# Fitting a nanobody to the helical surface of Tctex-type 1

A protein surface that mixes charged and aliphatic side chains poses a double problem. A binder must cover the hydrocarbon while offering new partners to the polar groups it takes away from water. The target here, dynein light chain Tctex-type 1, presents such a surface. All structures and changes in binding described below come from calculation rather than experiment.

Target sequence: MDENLNSIVSEETTFPVDDVSKIIKSAVEEVIERNTYQHSKVKQWSDKIVEQVLNHLKDLNKSFKYITTCVIMQKNGAGFHTASSCFWDPATDGSCTVRWENKSMYCIISVFGLAI

Starting nanobody: QVQLQESGGGLVQAGGSLRLSCAASGRISSNYAMGWFRQAPGTEREFVAAIRKKIDLAYYADSVKGRFTISIDKAKNTVYLQMNSLKPEDTAVYYCAAGEHLRLPGSELYWGQGTQVTVSS

Computed backbone of the complex, before any changes:
């Protein structure tokens, strides 16, 4: 009984961190490629990244609602910090943040998943 | 233009195994997922399994998790579905599919012709 409940929670309703991480990394790599930071392009890039991540997450067909954020920041010596906190179910809900960078920019993508 | 060719279907006893193959010809985007759907008589076509070629991310319908394994040979652009512990409920025509999003409504998909899998009790 206890093993069945734990198995159900861990197998079927657990946030798929590793899969989400792969999806995020692939989306950033595909959209940014080897580009240098361009202020005129970052809206396009961030929109594409978020759209691709969300579509791939839907393709997994897990019972989750997802929130995806994308921050693109030029490397110019300025400091940057973000924080988030969620009141949620720690047994099923989760998040994944990927911090990606190249020579000219940082790209920080977070996905939050709430089981439903 | 992409063409998909399934093979490996057939008749098998319950508890048995089969391996399906789907070979893709033509240019397939690295972003595509490839996978299988199935349709039994009188039912809607349902998702079975898929793999994203670029990142080797495999995902499955709940009904086949733990029994079916999807894999890809990237050099041959061929996807395999290893079906173990087959049940009569798995009897269906299995269709190979390819596209950017297999389960997103409105997505443009390429389809194979289908291969029959029959699991006898």
């Amino acid at each position: 009984m206890d093993e069945n409940l734990n198995s159900i929670v861990s197998e079927e309703t657990t946030f798929p961190v590793d899969d989400v991480s792969k999806i995020i990394k692939s989306a950033v790599e595909e959209v940014i490629e080897r580009n240098t930071y361009q202020h005129s392009k970052v809206k396009q890039w961030s929109d594409k990244i978020v759209e691709q991540v969300l579509n791939h997450l839907k393709d997994l067909n897990k019972s989750f609602k997802y929130i995806t954020t994308c921050v693109i920041m030029q490397k110019n010596g300025a400091g940057f910090h973000t924080a988030s906190s969620c009141f949620w179910d720690p047994a099923t809900d989760g998040s994944c943040t990927v911090r990606w960078e190249n020579k000219s920019m940082y790209c920080i993508i977070s996905v939050f998943g709430l089981a439903i | 233009q992409v063409q998909l060719q399934e093979s490996g279907g057939g008749l098998v006893q319950a508890g048995g195994s089969l391996r399906l193959s789907c070979a893709a010809s033509g240019r397939i985007s690295s972003n595509y997922a490839m996978g299988w759907f199935r349709q039994a008589p009188g039912t809607e076509r349902e998702f079975v399994a898929a793999i994203r070629k670029k990142i080797d991310l495999a995902y499955y319908a709940d009904s086949v998790k733990g029994r079916f394994t999807i894999s890809i040979d990237k050099a041959k652009n061929t996807v395999y579905l290893q079906m173990n512990s087959l049940k009569p409920e798995d009897t269906a025509v299995y269709y190979c599919a390819a596209g950017e999003h297999l389960r997103l409504p409105g997505s443009e998909l390429y389809w194979g012709q289908g291969t029959q899998v029959t699991v006898s009790s």

Both chains are numbered sequentially, without an antibody numbering scheme. Initially, the nanobody's Asn31, in CDR1, hydrogen bonds to target Glu30. In CDR2, Ile55 and Leu57 lie against the target helix bearing Lys22, while Arg52 and Tyr59 engage target Asp59. CDR3 residues 101 to 104 follow the target from Asn55 to Asn61. Each mutant is built from and compared with the best design so far, called the reference.

## His101Tyr/Leu104His

Predicted affinity rises with His101Tyr/Leu104His. Tyr101 keeps the histidine's packing against target Asn55 and His56, reaches target Asp59, and hydrogen bonds to target His56. His104 covers target Asn55 and Lys58 as leucine does, adding contact with Asp59 and a hydrogen bond to the Asn55 backbone. Rings bearing polar groups seem to suit this polar helix, although neither mutation is tested alone. This mutant becomes the reference.

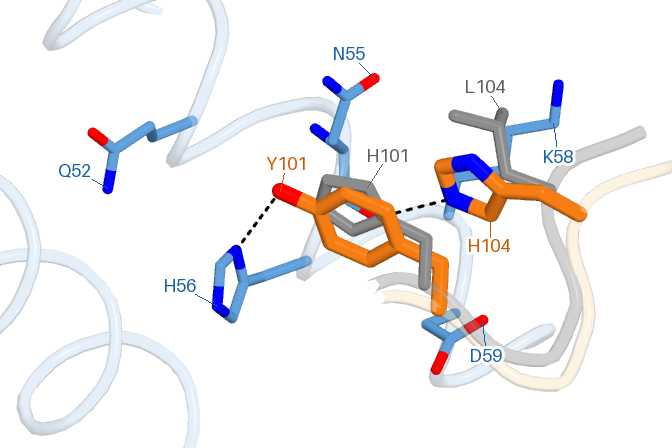
His101Tyr/Leu104His beside target Asn55, His56, Lys58 and Asp59, with old side chains gray, new ones orange and target residues blue. These views use one predicted model apiece and draw its polar contacts as dashes; the description keeps to bonds found in a majority of the models.

## Asn31Tyr/Ile55Tyr/Leu57Phe/Tyr59Leu

With Asn31Tyr/Ile55Tyr/Leu57Phe/Tyr59Leu, the modelled interface deteriorates sharply, and the nanobody cannot be placed reliably. In the reference, Ile55 and Leu57 meet over target Ile23, where aromatic rings may be too bulky. Leu59 also lacks the hydroxyl that bonds to target Asp59, and Tyr31 may disturb the bond to target Glu30. Any of these could contribute.

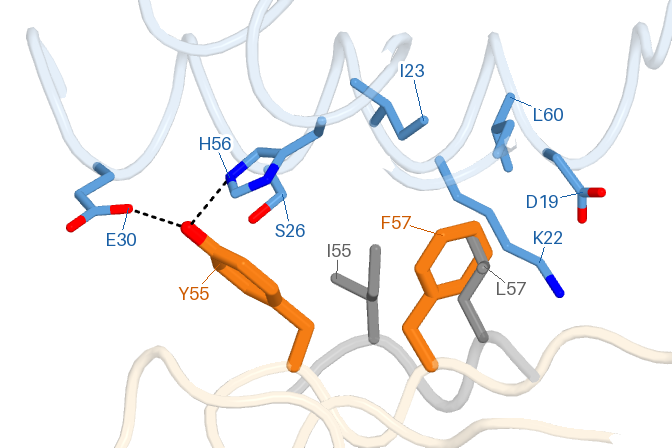
Leu57Phe and Ile55Tyr near target Asp19, Lys22, Ile23 and Ser26.

## Arg103Ile

Arg103Ile makes predicted affinity fall steeply. Arg103 rests against target Asp59 and Asn61, bonds through its backbone to Asp59, and hydrogen bonds to the backbone of target Leu60. The mutant has no dependable geometry, but a branched, nonpolar side chain plausibly fits poorly among the polar groups at this helix end.

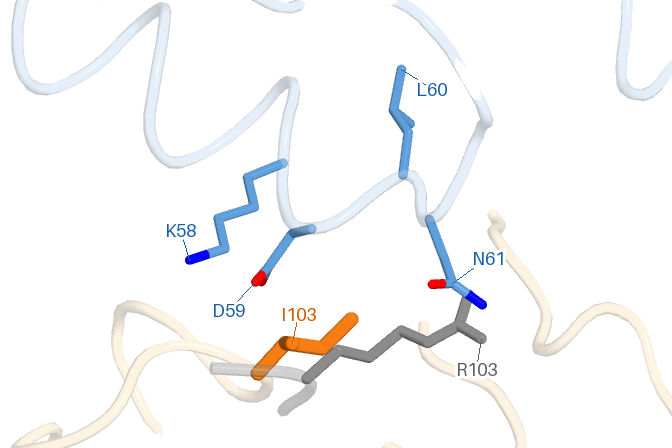
Arg103Ile with target Lys58, Asp59, Leu60 and Asn61.

## Asn31Asp/Tyr59Asp/Tyr101Ile/Leu102Met

The combination Asn31Asp/Tyr59Asp/Tyr101Ile/Leu102Met brings a large fall in predicted affinity and leaves the binding mode unresolved. It puts carboxylates at positions facing target Glu30 and Asp59, so repulsion is a likely factor. It also removes the tyrosine rings that cover target His56, Asp59 and Leu60. The effect of Met102 cannot be separated from these changes.

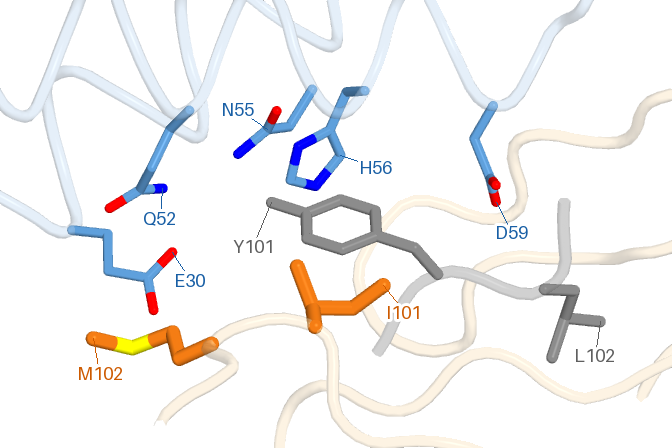
Tyr101Ile and Leu102Met superimposed on the reference pose, near target Asn55, His56 and Asp59.

## Arg103His

Predicted affinity is essentially unchanged by Arg103His. Histidine preserves the backbone bond to target Asp59 and the packing against Asp59 and Asn61, while exchanging the bond to the target's Leu60 backbone for one to its Asp59 backbone. Elsewhere, binder Ile55 reaches target Ser26 and binder Asp62 pairs with target Lys62, but binder His104 loses contact with Asp59. Arginine's length and full charge appear dispensable. With no clear gain, the reference keeps Arg103.

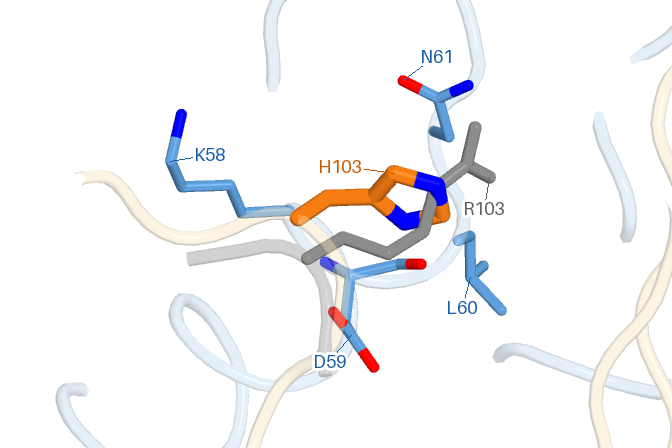
Arg103His alongside target Asp59, Leu60 and Asn61.

## Ile55Val

Under Ile55Val, the modelled interface deteriorates severely. Isoleucine contacts target Lys22 and Ile23, whereas the valine mutant finds no trustworthy placement. Valine is only one carbon smaller, which suggests that the extra reach matters for covering this patch of hydrocarbon.

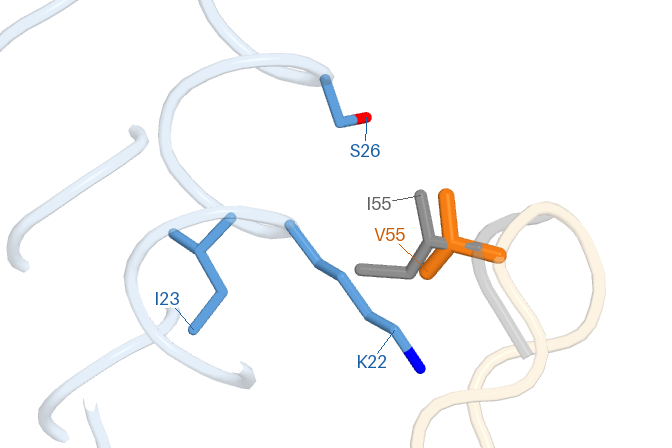
Ile55Val overlaid on the reference pose, with target Lys22, Ile23 and Ser26.

## Leu57Arg

Leu57Arg causes predicted affinity to fall a long way. Leucine lies against target Asp19 and Ile23. Arginine could in principle pair with the aspartate, but no convincing complex emerges. Losing nonpolar packing and bringing a positive charge near target Lys22 are both possible costs.

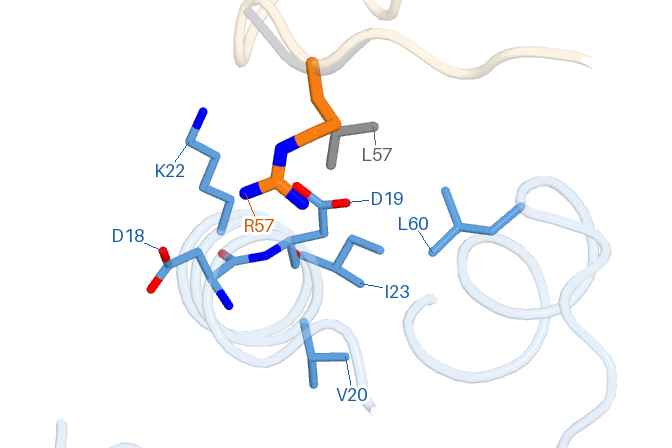
Leu57Arg placed on the reference pose, among target Asp19, Lys22, Ile23 and Leu60.

## Arg52Lys/Tyr101Met/His104Phe/Pro105Ile

For Arg52Lys/Tyr101Met/His104Phe/Pro105Ile, predicted affinity falls greatly, and the new contacts are uncertain. Lysine retains the charge facing target Asp59. Met101, however, lacks the hydroxyl available to target His56, and the Phe104 ring cannot hydrogen bond to the target backbone at Asn55. Pro105 only grazes target Lys58, but replacing it may loosen CDR3. The result does not identify a single cause.

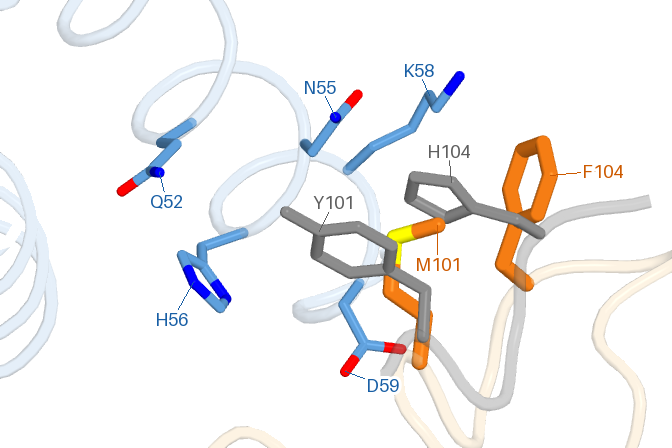
Tyr101Met and His104Phe beside target Asn55, His56, Lys58 and Asp59.

## Arg103Ser/His104Tyr

When Arg103Ser/His104Tyr is introduced, the modelled interface deteriorates drastically, leaving no well-defined complex. Serine is probably too short to reproduce arginine's packing against target Asp59 and Asn61. Tyrosine carries its donor farther out than histidine and may overshoot the backbone of target Asn55. Either mutation, or both, could be responsible.

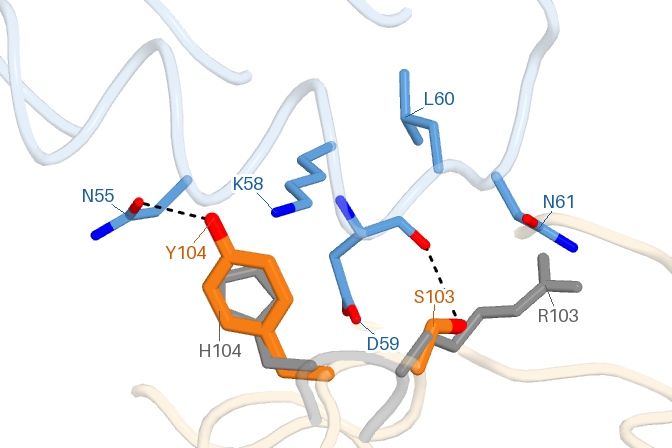
Arg103Ser/His104Tyr with target Asn55, Lys58, Asp59 and Asn61.

## Arg52Lys

With Arg52Lys alone, the modelled interface improves. Lysine keeps the salt bridge to target Asp59 and the packing against target His56, and adds a hydrogen bond to that histidine. Its compact ammonium group may fit between these partners more easily than a broad guanidinium. A backbone bond from binder Asp56 to target Lys22 is lost, yet this mutant becomes the reference. The earlier loss involving Lys52 therefore probably arises from the accompanying mutations.

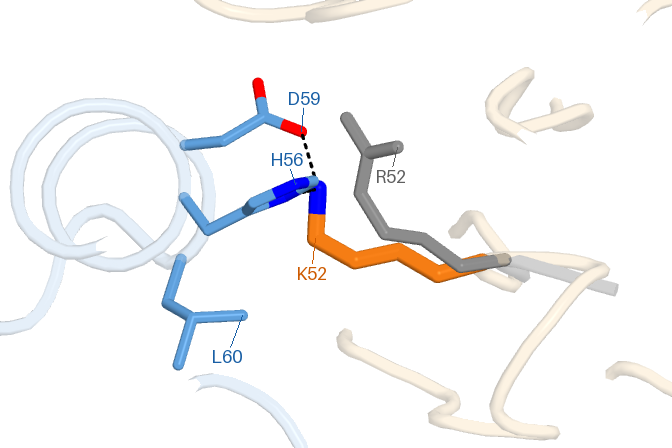
Arg52Lys near target His56, Asp59 and Leu60.

## Lys52Ala/Leu57Ile/Glu100Asp/Arg103Pro

Lys52Ala/Leu57Ile/Glu100Asp/Arg103Pro produces a steep fall in predicted affinity, with no reliable bound structure. Alanine cannot form the salt bridge to target Asp59. Proline removes the amide hydrogen and restricts the backbone where CDR3 bonds to that same aspartate. Ile57 changes the shape presented to target Ile23, while Asp100 replaces a residue with only marginal contact. Several penalties may be combined here.

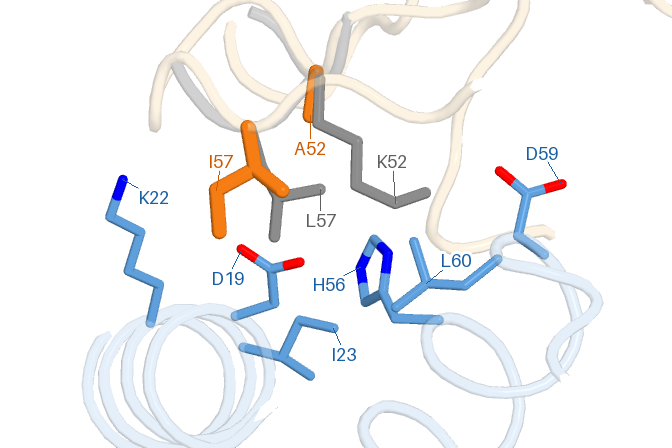
Leu57Ile and Lys52Ala mapped onto the reference pose, with target Asp19, Ile23, His56 and Asp59.

## Leu57Ile

On its own, Leu57Ile makes predicted affinity fall sharply. Leucine's contacts with target Asp19 and Ile23 give way to an uncertain arrangement. Because the isomers have similar volume and hydrophobicity, shape is the likely explanation: isoleucine branches at the beta carbon, closer to the backbone.

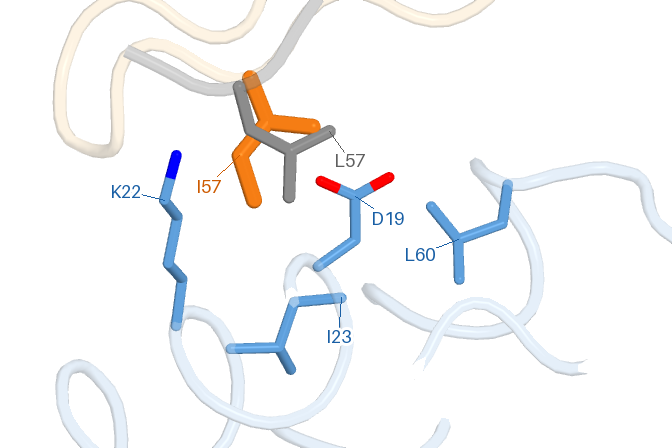
Leu57Ile beside target Asp19, Lys22, Ile23 and Leu60.

## Lys52Tyr/Tyr101His

After Lys52Tyr/Tyr101His, the modelled interface deteriorates so far that its contacts cannot be assigned. Tyr52 removes the charge paired with target Asp59 and adds bulk beside target His56. His101 restores the starting residue, which is compatible with a modelled complex, so position 52 is the stronger suspect, though it is not isolated.

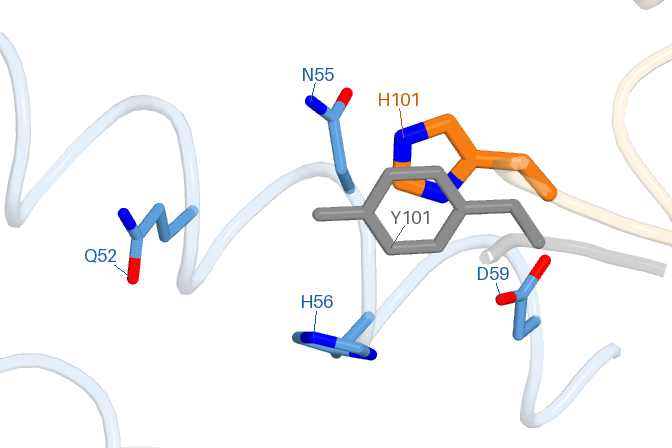
Tyr101His with target Gln52, Asn55, His56 and Asp59.

## Leu57Val

The Leu57Val mutant shows a large fall in predicted affinity and no credible docking geometry. Valine is both beta-branched and shorter than leucine. Together with the isoleucine and arginine results, this suggests that packing against target Asp19 and Ile23 depends on leucine's particular shape.

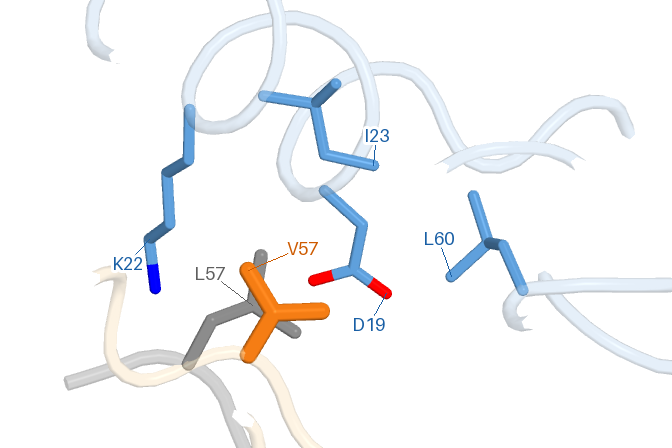
Leu57Val near target Asp19, Lys22, Ile23 and Leu60.

## Asn31His/Leu102Phe/Arg103His/Glu108Lys

With Asn31His/Leu102Phe/Arg103His/Glu108Lys, predicted affinity rises. His31 keeps the hydrogen bond to target Glu30 and adds packing against it. Phe102 retains leucine's backbone bond to target Asp59, and His103 repeats the contacts it makes as a single mutation. Elsewhere, binder Ile55 extends to target Ser26 and His56, and binder Asp56 regains its backbone bond to target Lys22.

Neither residue at position 108 contacts the target consistently, so contacts cannot explain any effect of that charge reversal. The broader packing may account for the gain, but no single mutation can be credited. All four pass into the reference.

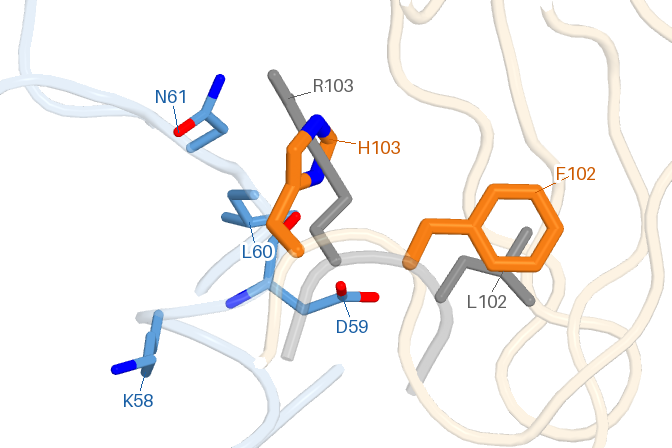
Arg103His and Leu102Phe alongside target Lys58, Asp59, Leu60 and Asn61.

## Leu57Phe/Tyr59Phe/Glu100Leu/Tyr101Arg

In the Leu57Phe/Tyr59Phe/Glu100Leu/Tyr101Arg mutant, the modelled interface deteriorates greatly and loses its defined orientation. Phe57 alters a position already sensitive to shape, and Phe59 lacks the hydroxyl for target Asp59. Arg101 replaces the ring lying across target Asn55, His56 and Asp59, while Leu100 removes a peripheral charge. Each is a possible contributor.

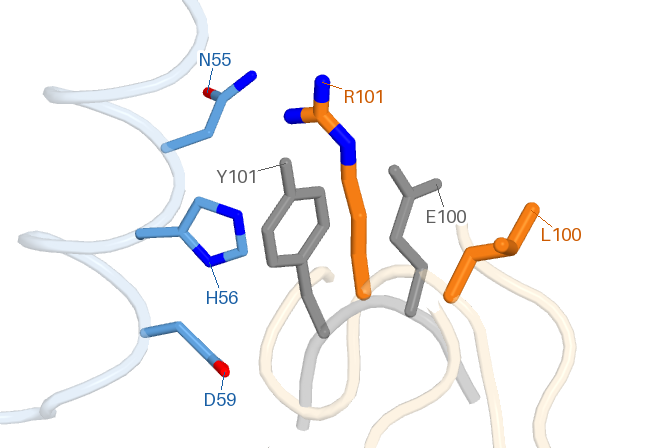
Tyr101Arg and Glu100Leu superimposed on the reference pose, beside target Asn55, His56 and Asp59.

## The resulting design and the needs of the site

The best design carries Asn31His/Arg52Lys/His101Tyr/Leu102Phe/Arg103His/Leu104His/Glu108Lys. Its predicted affinity is far above that of the starting nanobody, and its interface is modelled with confidence.

Final sequence: QVQLQESGGGLVQAGGSLRLSCAASGRISSHYAMGWFRQAPGTEREFVAAIKKKIDLAYYADSVKGRFTISIDKAKNTVYLQMNSLKPEDTAVYYCAAGEYFHHPGSKLYWGQGTQVTVSS

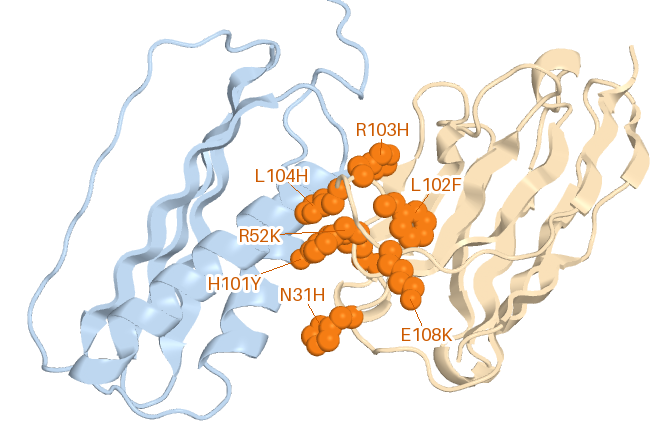
The final complex, with the target pale blue, the binder pale orange and side chains that differ from the start as orange spheres.

The predictions favor a binder organized around target Asp59. Lys52 supplies a salt bridge, Tyr59 a hydroxyl, and the backbone at positions 102 and 103 further hydrogen bonds. Around this center they favor side chains that combine packing with polarity: tyrosine at 101, histidine at 104, histidine or arginine at 103, and histidine at 31 facing target Glu30. Support for several of these comes only from combined mutations.

Over target Ile23, the predictions favor exact aliphatic shapes, with isoleucine at binder position 55 and leucine at 57, where even the conservative replacements tried are costly. They argue against beta-branching at 57 and isoleucine at 103 and, less directly, against placing carboxylates opposite the target's acidic residues or removing the positive charge at binder position 52.